# A nanobody against a 2OG-Fe dioxygenase family protein

A phenylalanine in a loop of the target gives this site its character, offering a binder both an aromatic ring and a stretch of backbone available for hydrogen bonding. The target is a 2OG-Fe dioxygenase family protein from Pseudomonadota, or possibly one domain of it, and the binder is a nanobody. Nothing here is measured: the structures are computed, and the effect of each replacement is inferred from how the modeled interface fares.

Target sequence: MGHLEQLSYLKLGLSSENLLEEGYQFLPGSAWIFPSYLSKFWDQLVDSWNYLELDTYMKKGDIYRYRKFGRFIYDDTTGHVQPIINSSFYQSKTINQYAGDVERSFTHLDDNIYKNRFLHYIIASSLHHFIETYKLTEKKWEVTLHQFRILATKELTGLPTPEGIHQDGHKFISMHLINRQNVNGGISSIYNSDKDKLSEITLKKPMDSLFLNDELLYHSVSPITPKSDDTSYRDILVIDYNIAK

Starting nanobody: QVQLVESGGGSVQAGGSLRLSCAASGSTISNYNMAWFRQAPGKGREGVAVIGANGMKFDAVKGRFTISQDNAKNTLYLQMNSLKPEDTAMYYCAATRDYDRGRDLFEPSAYDYWGQGTQVTVSS

Folding the sequences together gives this model.
Amino acid sequence: MGHLEQLSYLKLGLSSENLLEEGYQFLPGSAWIFPSYLSKFWDQLVDSWNYLELDTYMKKGDIYRYRKFGRFIYDDTTGHVQPIINSSFYQSKTINQYAGDVERSFTHLDDNIYKNRFLHYIIASSLHHFIETYKLTEKKWEVTLHQFRILATKELTGLPTPEGIHQDGHKFISMHLINRQNVNGGISSIYNSDKDKLSEITLKKPMDSLFLNDELLYHSVSPITPKSDDTSYRDILVIDYNIAK
Amino acid sequence: QVQLVESGGGSVQAGGSLRLSCAASGSTISNYNMAWFRQAPGKGREGVAVIGANGMKFDAVKGRFTISQDNAKNTLYLQMNSLKPEDTAMYYCAATRDYDRGRDLFEPSAYDYWGQGTQVTVSS
């Protein structure tokens, strides 16, 4: 009964009609009800953003993005999330597409974050939500996950999506806010295939989440700037989902 | 300093529902970690649900109960569904400002402020 019992505990009782009909859905963090044992794993997960490393695939001089990544296999027959720790250096084109056409290894999640039970819960709950919404029969899924911190200062505007309006090149994406300190901006915009804007959504509270059908829609995130003279940052978890081949 | 007063308890048949309220005064509850605890006869207090000051919700009863709050009314709620006789207990609202991540918010010792309780009785 591994993770399947835990998935039934997740009260994503909001209608999935918007996700099915519109291809995207906002879920406020307050709509998540987590099992009590996950609270200490949330604290561990949040703290790990303080140890992210500068993203070396940004343009020279772009020192505002910090990143780690991980890969997992998800099995919907069991709800099990299996880390793939040793695959790190030779990424598929699917993994590379988040950073554009850059080939190469990214800094990996710490081992304790690969095994973090809150993180596994987010992956399993989010992917199961997509599978149930679209009534998909595929049982095995590849999961690519990125931790991002975007910094801003008075002198440095943070660009969450410097490439602008884009698709990540995956079947589904979920984005989950971890923390937001002293920031203006960071507004997610959703577009149809003609690049007409469909919606604007700002993730503000922990676990405010955006689910997106990346095969149908495009997205961008507006720049961030400080509200005051203190350090500003936006911490986000971005998860990409594809059917395993 | 926050003062907490519970209401909404009562008797209900198994399978039924109740909604508990906890009216707060003296401070704004959105700045607090808030919880519902319960104590059955002959047992210790046990944590049932928590809503952190950050808005995140945790539940020890496998999703049958939903904690929520209305900041405009300064009130905490517990929606109790699919009630069972073992849910019979005195229910307490609790609050603390302690944001120390090492503290277990399902332990009574984590909380500084308590209501007087409201009785819930579930008959078979």
């Amino acid at each position: 009964m591994g993770h399947l019992e835990q998935l039934s505990y997740l009260k994503l009782g909001l209608s999935s009609e918007n996700l099915l009909e519109e291809g995207y859905q906002f879920l406020p963090g307050s709509a998540w009800i987590f099992p009590s044992y996950l609270s200490k794993f949330w604290d561990q997960l949040v703290d790990s953003w303080n140890y992210l490393e500068l993203d070396t695939y940004m343009k020279k001089g772009d020192i505002y993005r910090y990143r780690k990544f991980g890969r997992f296999i998800y099995d919907d027959t069991t709800g099990h999330v299996q880390p793939i720790i040793n695959s790190s250096f030779y990424q598929s084109k699917t993994i590379n597409q988040y950073a554009g056409d850059v080939e190469r290894s990214f800094t990996h999640l710490d081992d304790n974050i690969y095994k973090n039970r809150f993180l596994h819960y987010i992956i399993a709950s989010s992917l199961h939500h997509f599978i149930e919404t679209y009534k998909l029969t595929e049982k095995k899924w590849e999961v690519t996950l990125h931790q991002f911190r975007i910094l801003a200062t008075k002198e440095l505007t943070g660009l969450p999506t410097p490439e602008g309006i884009h698709q990540d090149g995956h079947k589904f994406i979920s984005m989950h806010l971890i923390n937001r300190q002293n920031v203006n901006g960071g507004i997610s915009s959703i577009y149809n295939s003609d690049k007409d804007k469909l919606s604007e959504i700002t993730l503000k509270k922990p676990m405010d989440s955006l689910f997106l059908n990346d095969e149908l829609l495009y997205h961008s995130v507006s720049p961030i700037t400080p509200k005051s003279d203190d350090t500003s940052y936006r911490d986000i978890l971005v998860i990409d989902y594809n059917i395993a081949k | 300093q926050v003062q907490l007063v519970e209401s909404g308890g009562g008797s209900v048949q198994a399978g039924g529902s109740l909604r508990l309220s906890c009216a707060a005064s003296g401070s704004t509850i959105s700045n607090y970690n808030m919880a519902w605890f319960r104590q059955a006869p002959g047992k210790g207090r046990e944590g049932v649900a928590v809503i952190g000051a950050n808005g995140m919700k945790f539940d020890a009863v496998k999703g049958r109960f939903t904690i929520s709050q209305d900041n405009a009314k300064n009130t905490l709620y517990l929606q109790m569904n699919s009630l069972k006789p073992e849910d019979t207990a005195m229910y307490y609202c609790a609050a603390t400002r302690d944001y120390d991540r090492g503290r277990d918010l399902f332990e009574p010792s984590a909380y500084d402020y308590w209501g007087q309780g409201t009785q819930v009785t579930v008959s078979s």

Numbering runs sequentially along each chain and follows no antibody scheme. In the starting model, the binder's CDR2 runs alongside the target's loop, with Lys57 and Asp59 hydrogen-bonding backbone to backbone with that phenylalanine, Phe34. The binder's Met56 lies against the target's Phe34, Trp42, Phe118 and Pro206. Each variant is built on, and compared with, the best design so far, called the baseline.

## CDR2 and the surface around the target's Phe34

The first variant is F58P+F106Y. The binder's Phe58 rests against the target's Phe34, Ser36, Leu38, Ser39 and Phe118, while Phe106, in CDR3, touches the target's Ser36. The pair is predicted to diminish binding sharply, and the variant has no reliable placement on the target. Proline removes a large ring and constrains the backbone between two hydrogen-bonding residues, which could explain the loss, although the tyrosine may contribute.

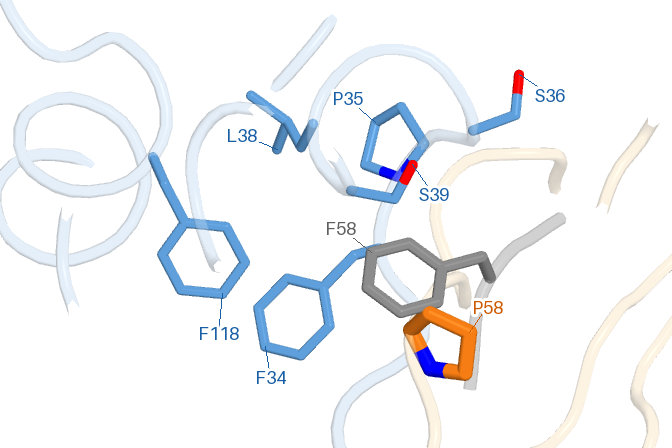
F58P is laid onto the baseline pose near the target's Phe34, Leu38 and Phe118, with the old side chain in gray, the new one in orange and target residues in blue. Only one of the repeated predictions is pictured each time, with dashes for its possible hydrogen bonds; the text counts only contacts that most of the models share.

In D59V+R101L, two charged residues become hydrophobic. The binder's Asp59 hydrogen-bonds to the target's Tyr9, touches Ile33 and pairs with the backbone of Phe34 and Ser36; Arg101, in CDR3, only grazes the target's Asp43 and Asp47. A large reduction in affinity is expected, and the complex can no longer be modeled with confidence. Either position may need a polar side chain, but the two effects cannot be separated.

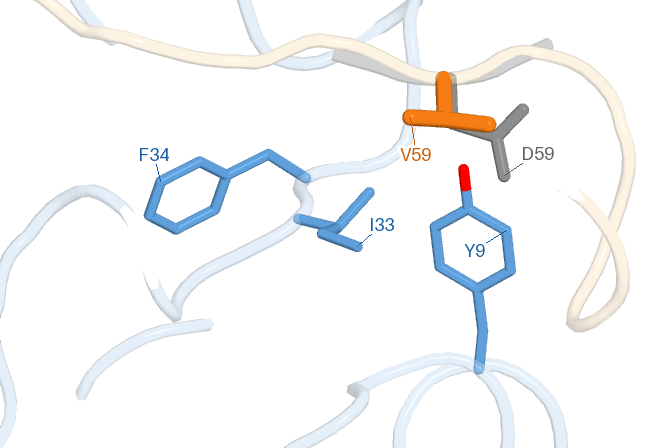
D59V is laid onto the baseline pose beside the target's Tyr9, Ile33 and Phe34.

N54H+G55D alters neighboring CDR2 residues: Asn54, which leans on the target's Pro206, and Gly55, which brushes the target's Ser30. This combination is computed to be strongly unfavorable, leaving the binder's position uncertain. Histidine may be too bulky, or the loop may need a backbone shape that glycine adopts more easily than aspartate.

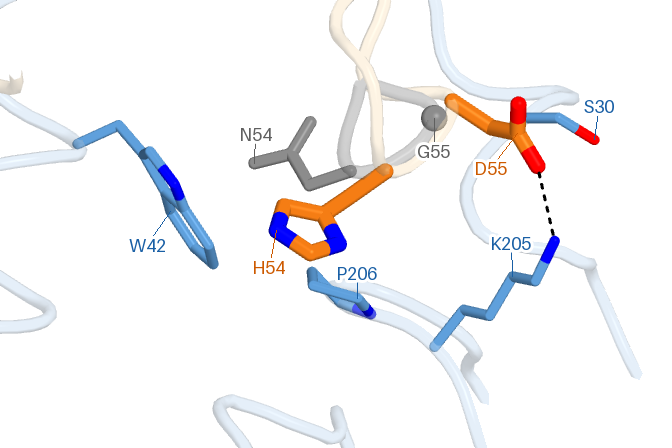
N54H+G55D is shown with the target's Ser30, Trp42, Lys205 and Pro206.

N54K+R101Y again replaces the asparagine on the target's Pro206, along with the arginine near its Asp43 and Asp47. Binding is predicted to diminish, so the starting design remains the baseline. The binder's Lys54 still reaches Pro206, but Tyr101 makes no lasting contact. Elsewhere, its Met56 gains the target's Met207 and its framework Lys62 gains a backbone hydrogen bond with Tyr9, while Phe58 loses Ser36. These small shifts do not clearly explain the decline.

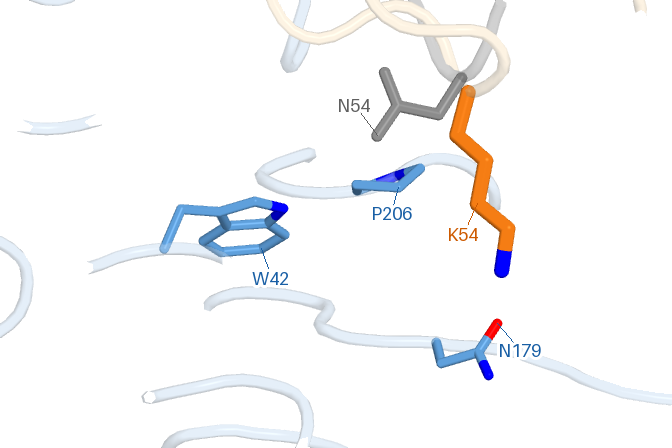
N54K is shown with the target's Trp42, Asn179 and Pro206.

## Along the target's loop from Ser30

K57R+R97A combines a replacement at the interface with one away from it. Besides pairing with Phe34, the binder's Lys57 hydrogen-bonds to the backbone of the target's Ser30 and lies against Ser30 and Ile33; Arg97 has no persistent contact with the target. The variant is expected to enhance affinity and becomes the baseline. Arg57 keeps the hydrogen bonds and the Ile33 contact, though it no longer packs against Ser30, and Ala97 remains out of contact. Arginine's guanidinium group may be the better donor to the target's backbone, but an indirect effect of Ala97 is also possible.

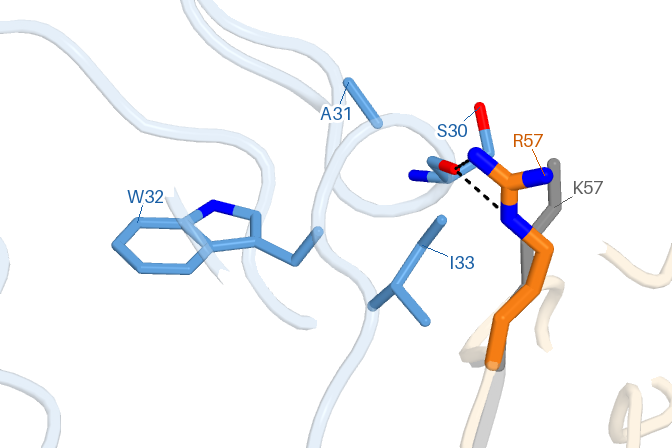
K57R is shown with the target's Ser30, Ala31, Trp32 and Ile33.

D59V+R101L now returns on this new background. The binder's Asp59 retains its backbone pairing and its contact with the target's Ile33 but lacks the Tyr9 hydrogen bond, and Arg101 lightly touches the target's Asp43, Val46 and Asp47. Once more the pair is computed to be highly unfavorable, with no dependable pose. Losing the bond to Tyr9 therefore seems insufficient as an explanation, and placing leucine near acidic residues may be part of the cost.

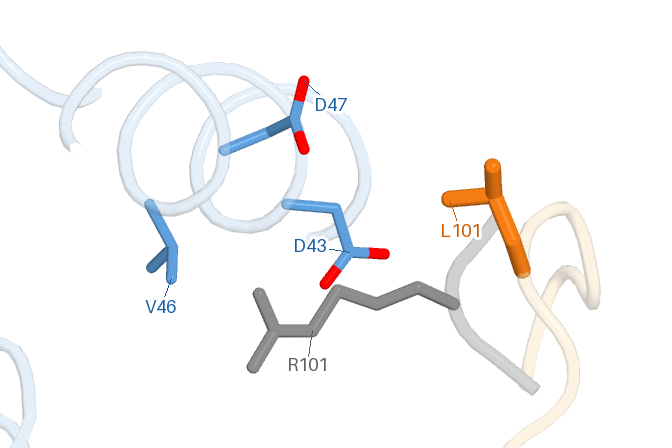
R101L is laid onto the baseline pose near the target's Asp43, Val46 and Asp47.

D59T changes only the aspartate that touches the target's Ile33 and pairs with Phe34 and Ser36. It is predicted to boost binding and is carried forward. Thr59 preserves those contacts, and the adjacent Phe58 regains the target's Phe118, a contact missing from the preceding baseline. Threonine is β-branched and favors an extended backbone, so it may steady the pairing. Valine shares that shape, which suggests that the valine variants suffer from lacking a hydroxyl, from the accompanying R101L, or from both.

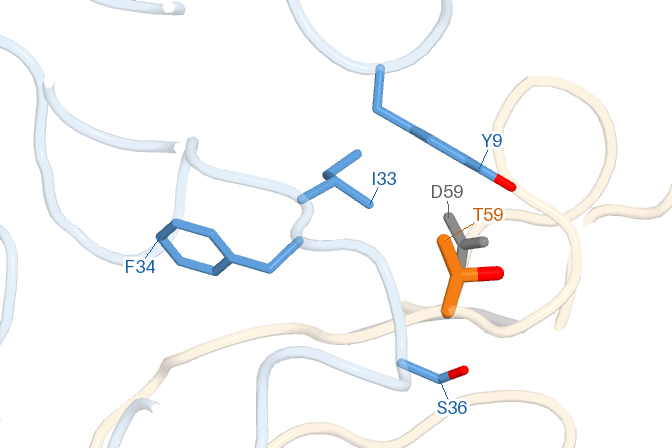
D59T is shown with the target's Tyr9, Ile33, Phe34 and Ser36.

F58M puts a flexible hydrophobic chain in place of the binder ring that lies against the target's Phe34, Leu38, Ser39 and Phe118. Affinity is expected to fall steeply, and no convincing complex emerges. Because the replacement is made alone, it suggests that hydrophobicity is not enough: the site seems to favor a broad, rigid ring among its own aromatic residues.

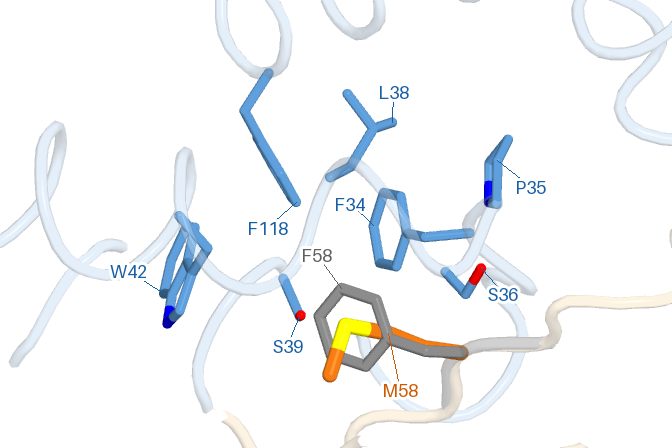
F58M is laid onto the baseline pose among the target's Phe34, Leu38, Ser39 and Phe118.

R57K restores the original lysine where the binder's Arg57 touches the target's Ile33 and hydrogen-bonds to the backbone of Ser30 and Phe34. The reversion is predicted to diminish binding greatly, and the pose becomes unreliable. This isolates a preference for arginine, at least alongside Thr59 and Ala97. Both side chains are positive, so hydrogen-bond geometry may be what matters, although lysine makes similar contacts in the starting design and the size of the drop is unexplained.

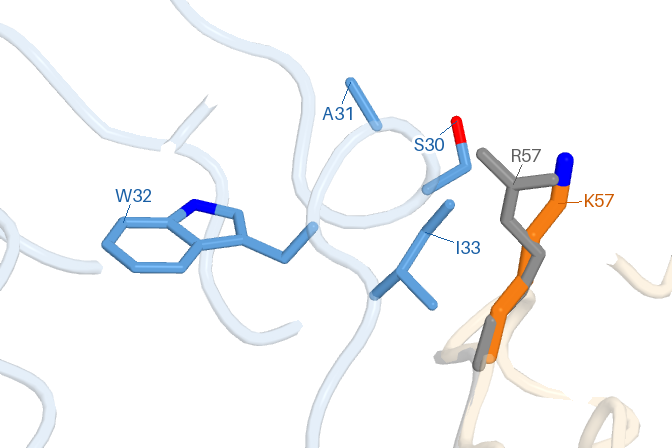
R57K is laid onto the baseline pose beside the target's Ser30, Trp32 and Ile33.

## CDR3 and the target's helical stretch from Ser36 to Asp47

F106P replaces the CDR3 phenylalanine that rests on the target's Ser36. The change is computed to be very unfavorable, and the binder cannot be placed with any certainty. So modest a contact hardly accounts for this. The ring may also support the nanobody's own structure, or proline may distort CDR3.

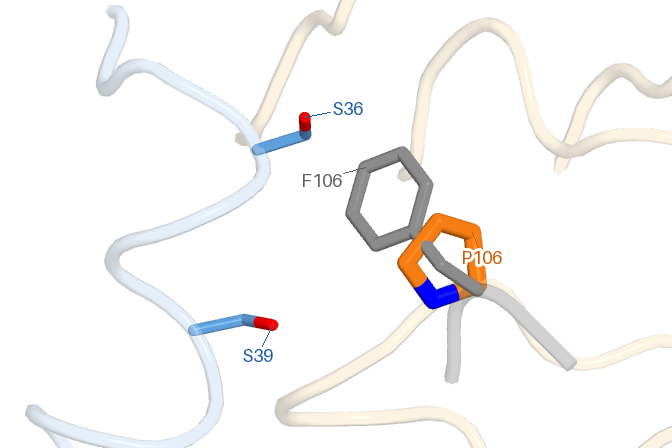
F106P is laid onto the baseline pose near the target's Ser36 and Ser39.

F58L+R101H involves both loops. The binder's Phe58 sits against the target's Phe34, Leu38, Ser39 and Phe118, and in this baseline Arg101 forms a salt bridge with the target's Asp47. Together the replacements are expected to reduce affinity severely, with no trustworthy pose. Leucine lacks the flat ring and histidine is mostly uncharged at neutral pH, so either could be responsible.

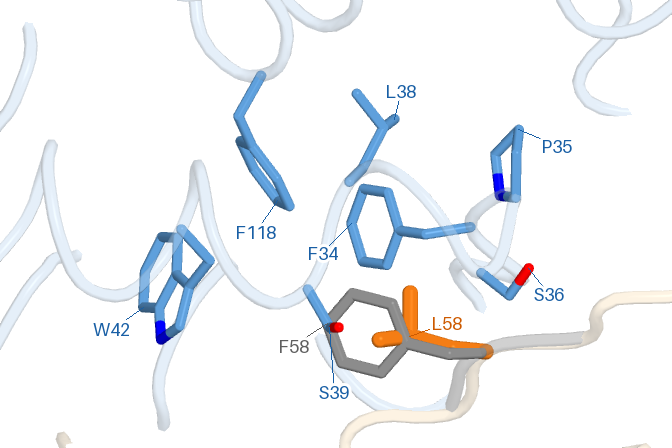
F58L is laid onto the baseline pose among the target's Phe34, Leu38, Trp42 and Phe118.

G52K+R101K places lysines at the binder's Gly52, which makes no regular contact with the target, and at Arg101, the partner of the target's Asp47. This variant is computed to be favorable and takes over as the baseline. Lys52 forms a salt bridge with the target's Asp43, whereas Lys101 only skims Asp47. The new salt bridge plausibly outweighs the lost one while positive charge stays near both aspartates, though neither replacement is tested alone.

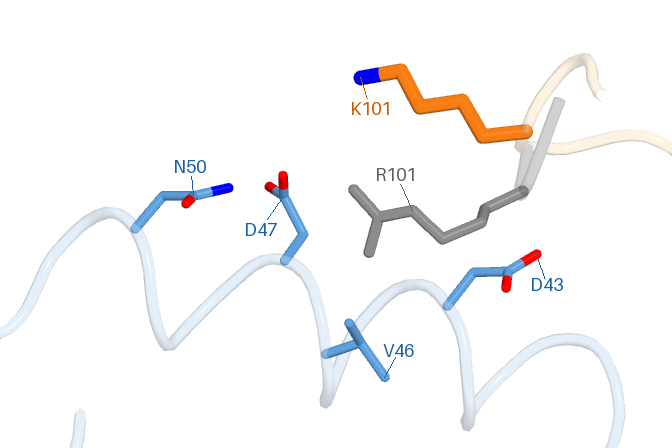
R101K is shown with the target's Asp43, Val46, Asp47 and Asn50.

## Around the target's Pro206 and Phe118

N54D exchanges an amide for a carboxylate of nearly the same size at the binder position that touches the target's Pro206. Predicted binding diminishes sharply, and the model settles on no clear pose. A negative charge may be poorly accommodated near the target's Pro206 and Trp42. The histidine and lysine variants, although each carries a second replacement, also fit a preference for a small, neutral side chain.

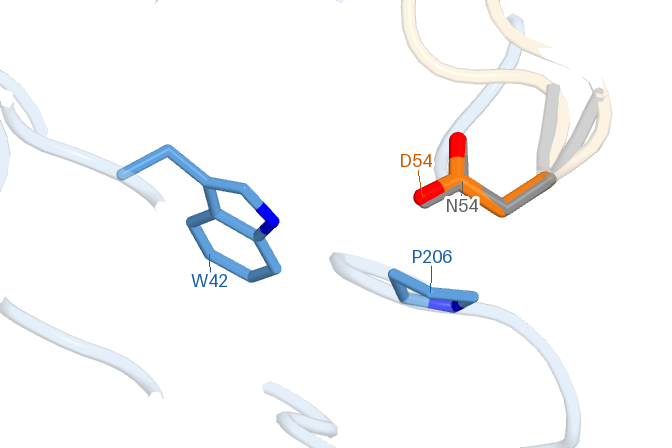
N54D is laid onto the baseline pose beside the target's Trp42 and Pro206.

F58M is repeated with Lys52 and Lys101 in place, again removing the ring that meets the target's Phe34, Leu38, Ser39 and Phe118. It is expected to reduce affinity substantially, but this time a pose is available to inspect. Met58 keeps Phe34 and Ser39 and loses Leu38 and Phe118. The binder's Asp104 gains a hydrogen bond to the target's Ser39, while its Lys62 loses one to Tyr121. Methionine apparently covers too little of the hydrophobic patch.

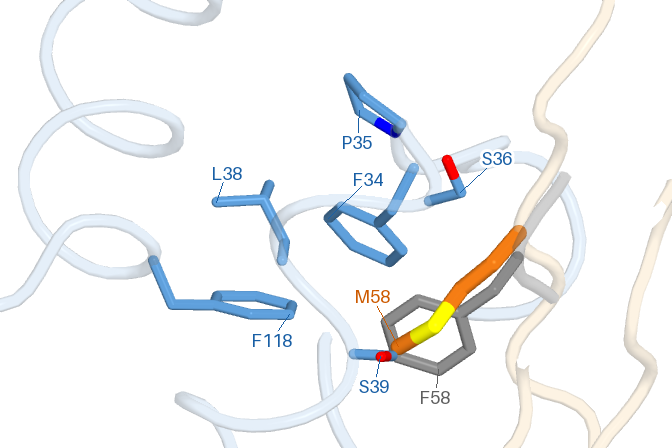
F58M is shown with the target's Phe34, Leu38, Ser39 and Phe118.

F58I+T59S changes that same ring together with the binder's Thr59, which touches the target's Ile33 and pairs with Phe34 and Ser36. The result is computed to be strongly unfavorable, and the placement is again doubtful. Isoleucine probably cannot stand in for the ring, and serine gives up threonine's branching, but their shares of the loss are unknown.

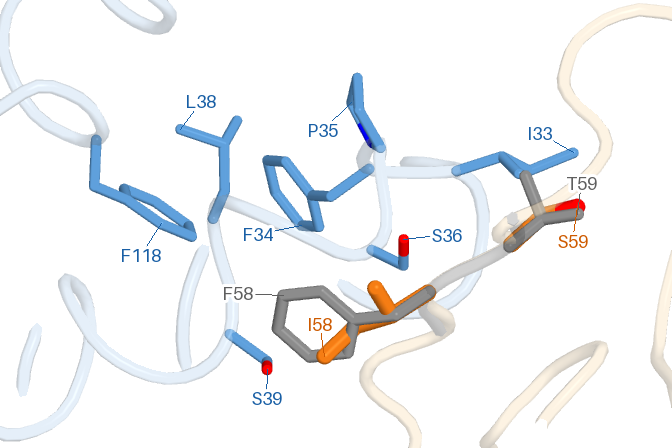
F58I+T59S is laid onto the baseline pose with the target's Ile33, Phe34, Ser36 and Phe118.

## What the target wants from a binder

The best design carries G52K+K57R+D59T+R97A+R101K. Its interface is modeled with confidence, and it is predicted to bind far better than the starting nanobody.

Best design: QVQLVESGGGSVQAGGSLRLSCAASGSTISNYNMAWFRQAPGKGREGVAVIKANGMRFTAVKGRFTISQDNAKNTLYLQMNSLKPEDTAMYYCAATADYDKGRDLFEPSAYDYWGQGTQVTVSS

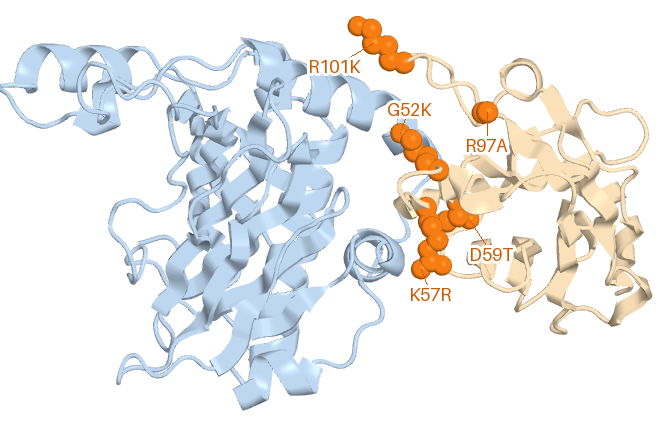
The whole final complex is shown with the target in pale blue, the binder in pale orange and the side chains that differ from the start as orange spheres.

The predictions favor a CDR2 that pairs with the backbone of the target's Phe34 and Ser36 while covering the adjacent hydrophobic patch. Binder position 58 calls for phenylalanine, which reaches the target's Leu38 and Phe118. On either side, arginine is preferred at 57, bonding to the backbone of the target's Ser30, and threonine at 59, against Ile33. The binder's Met56 fills out the patch and its Lys62 hydrogen-bonds to the target's Tyr9 and Tyr121, though neither is varied.

At the margins, the models favor neutral asparagine at binder position 54, phenylalanine at 106, and positive side chains at 52 and 101 facing the target's Asp43 and Asp47. They argue most directly against methionine at 58, aspartate at 54, proline at 106 and a return to lysine at 57. On the weaker evidence of paired replacements, they also discourage other nonaromatic residues at 58, valine or serine at 59, replacing Gly55 with aspartate, and removing the positive charge at 101.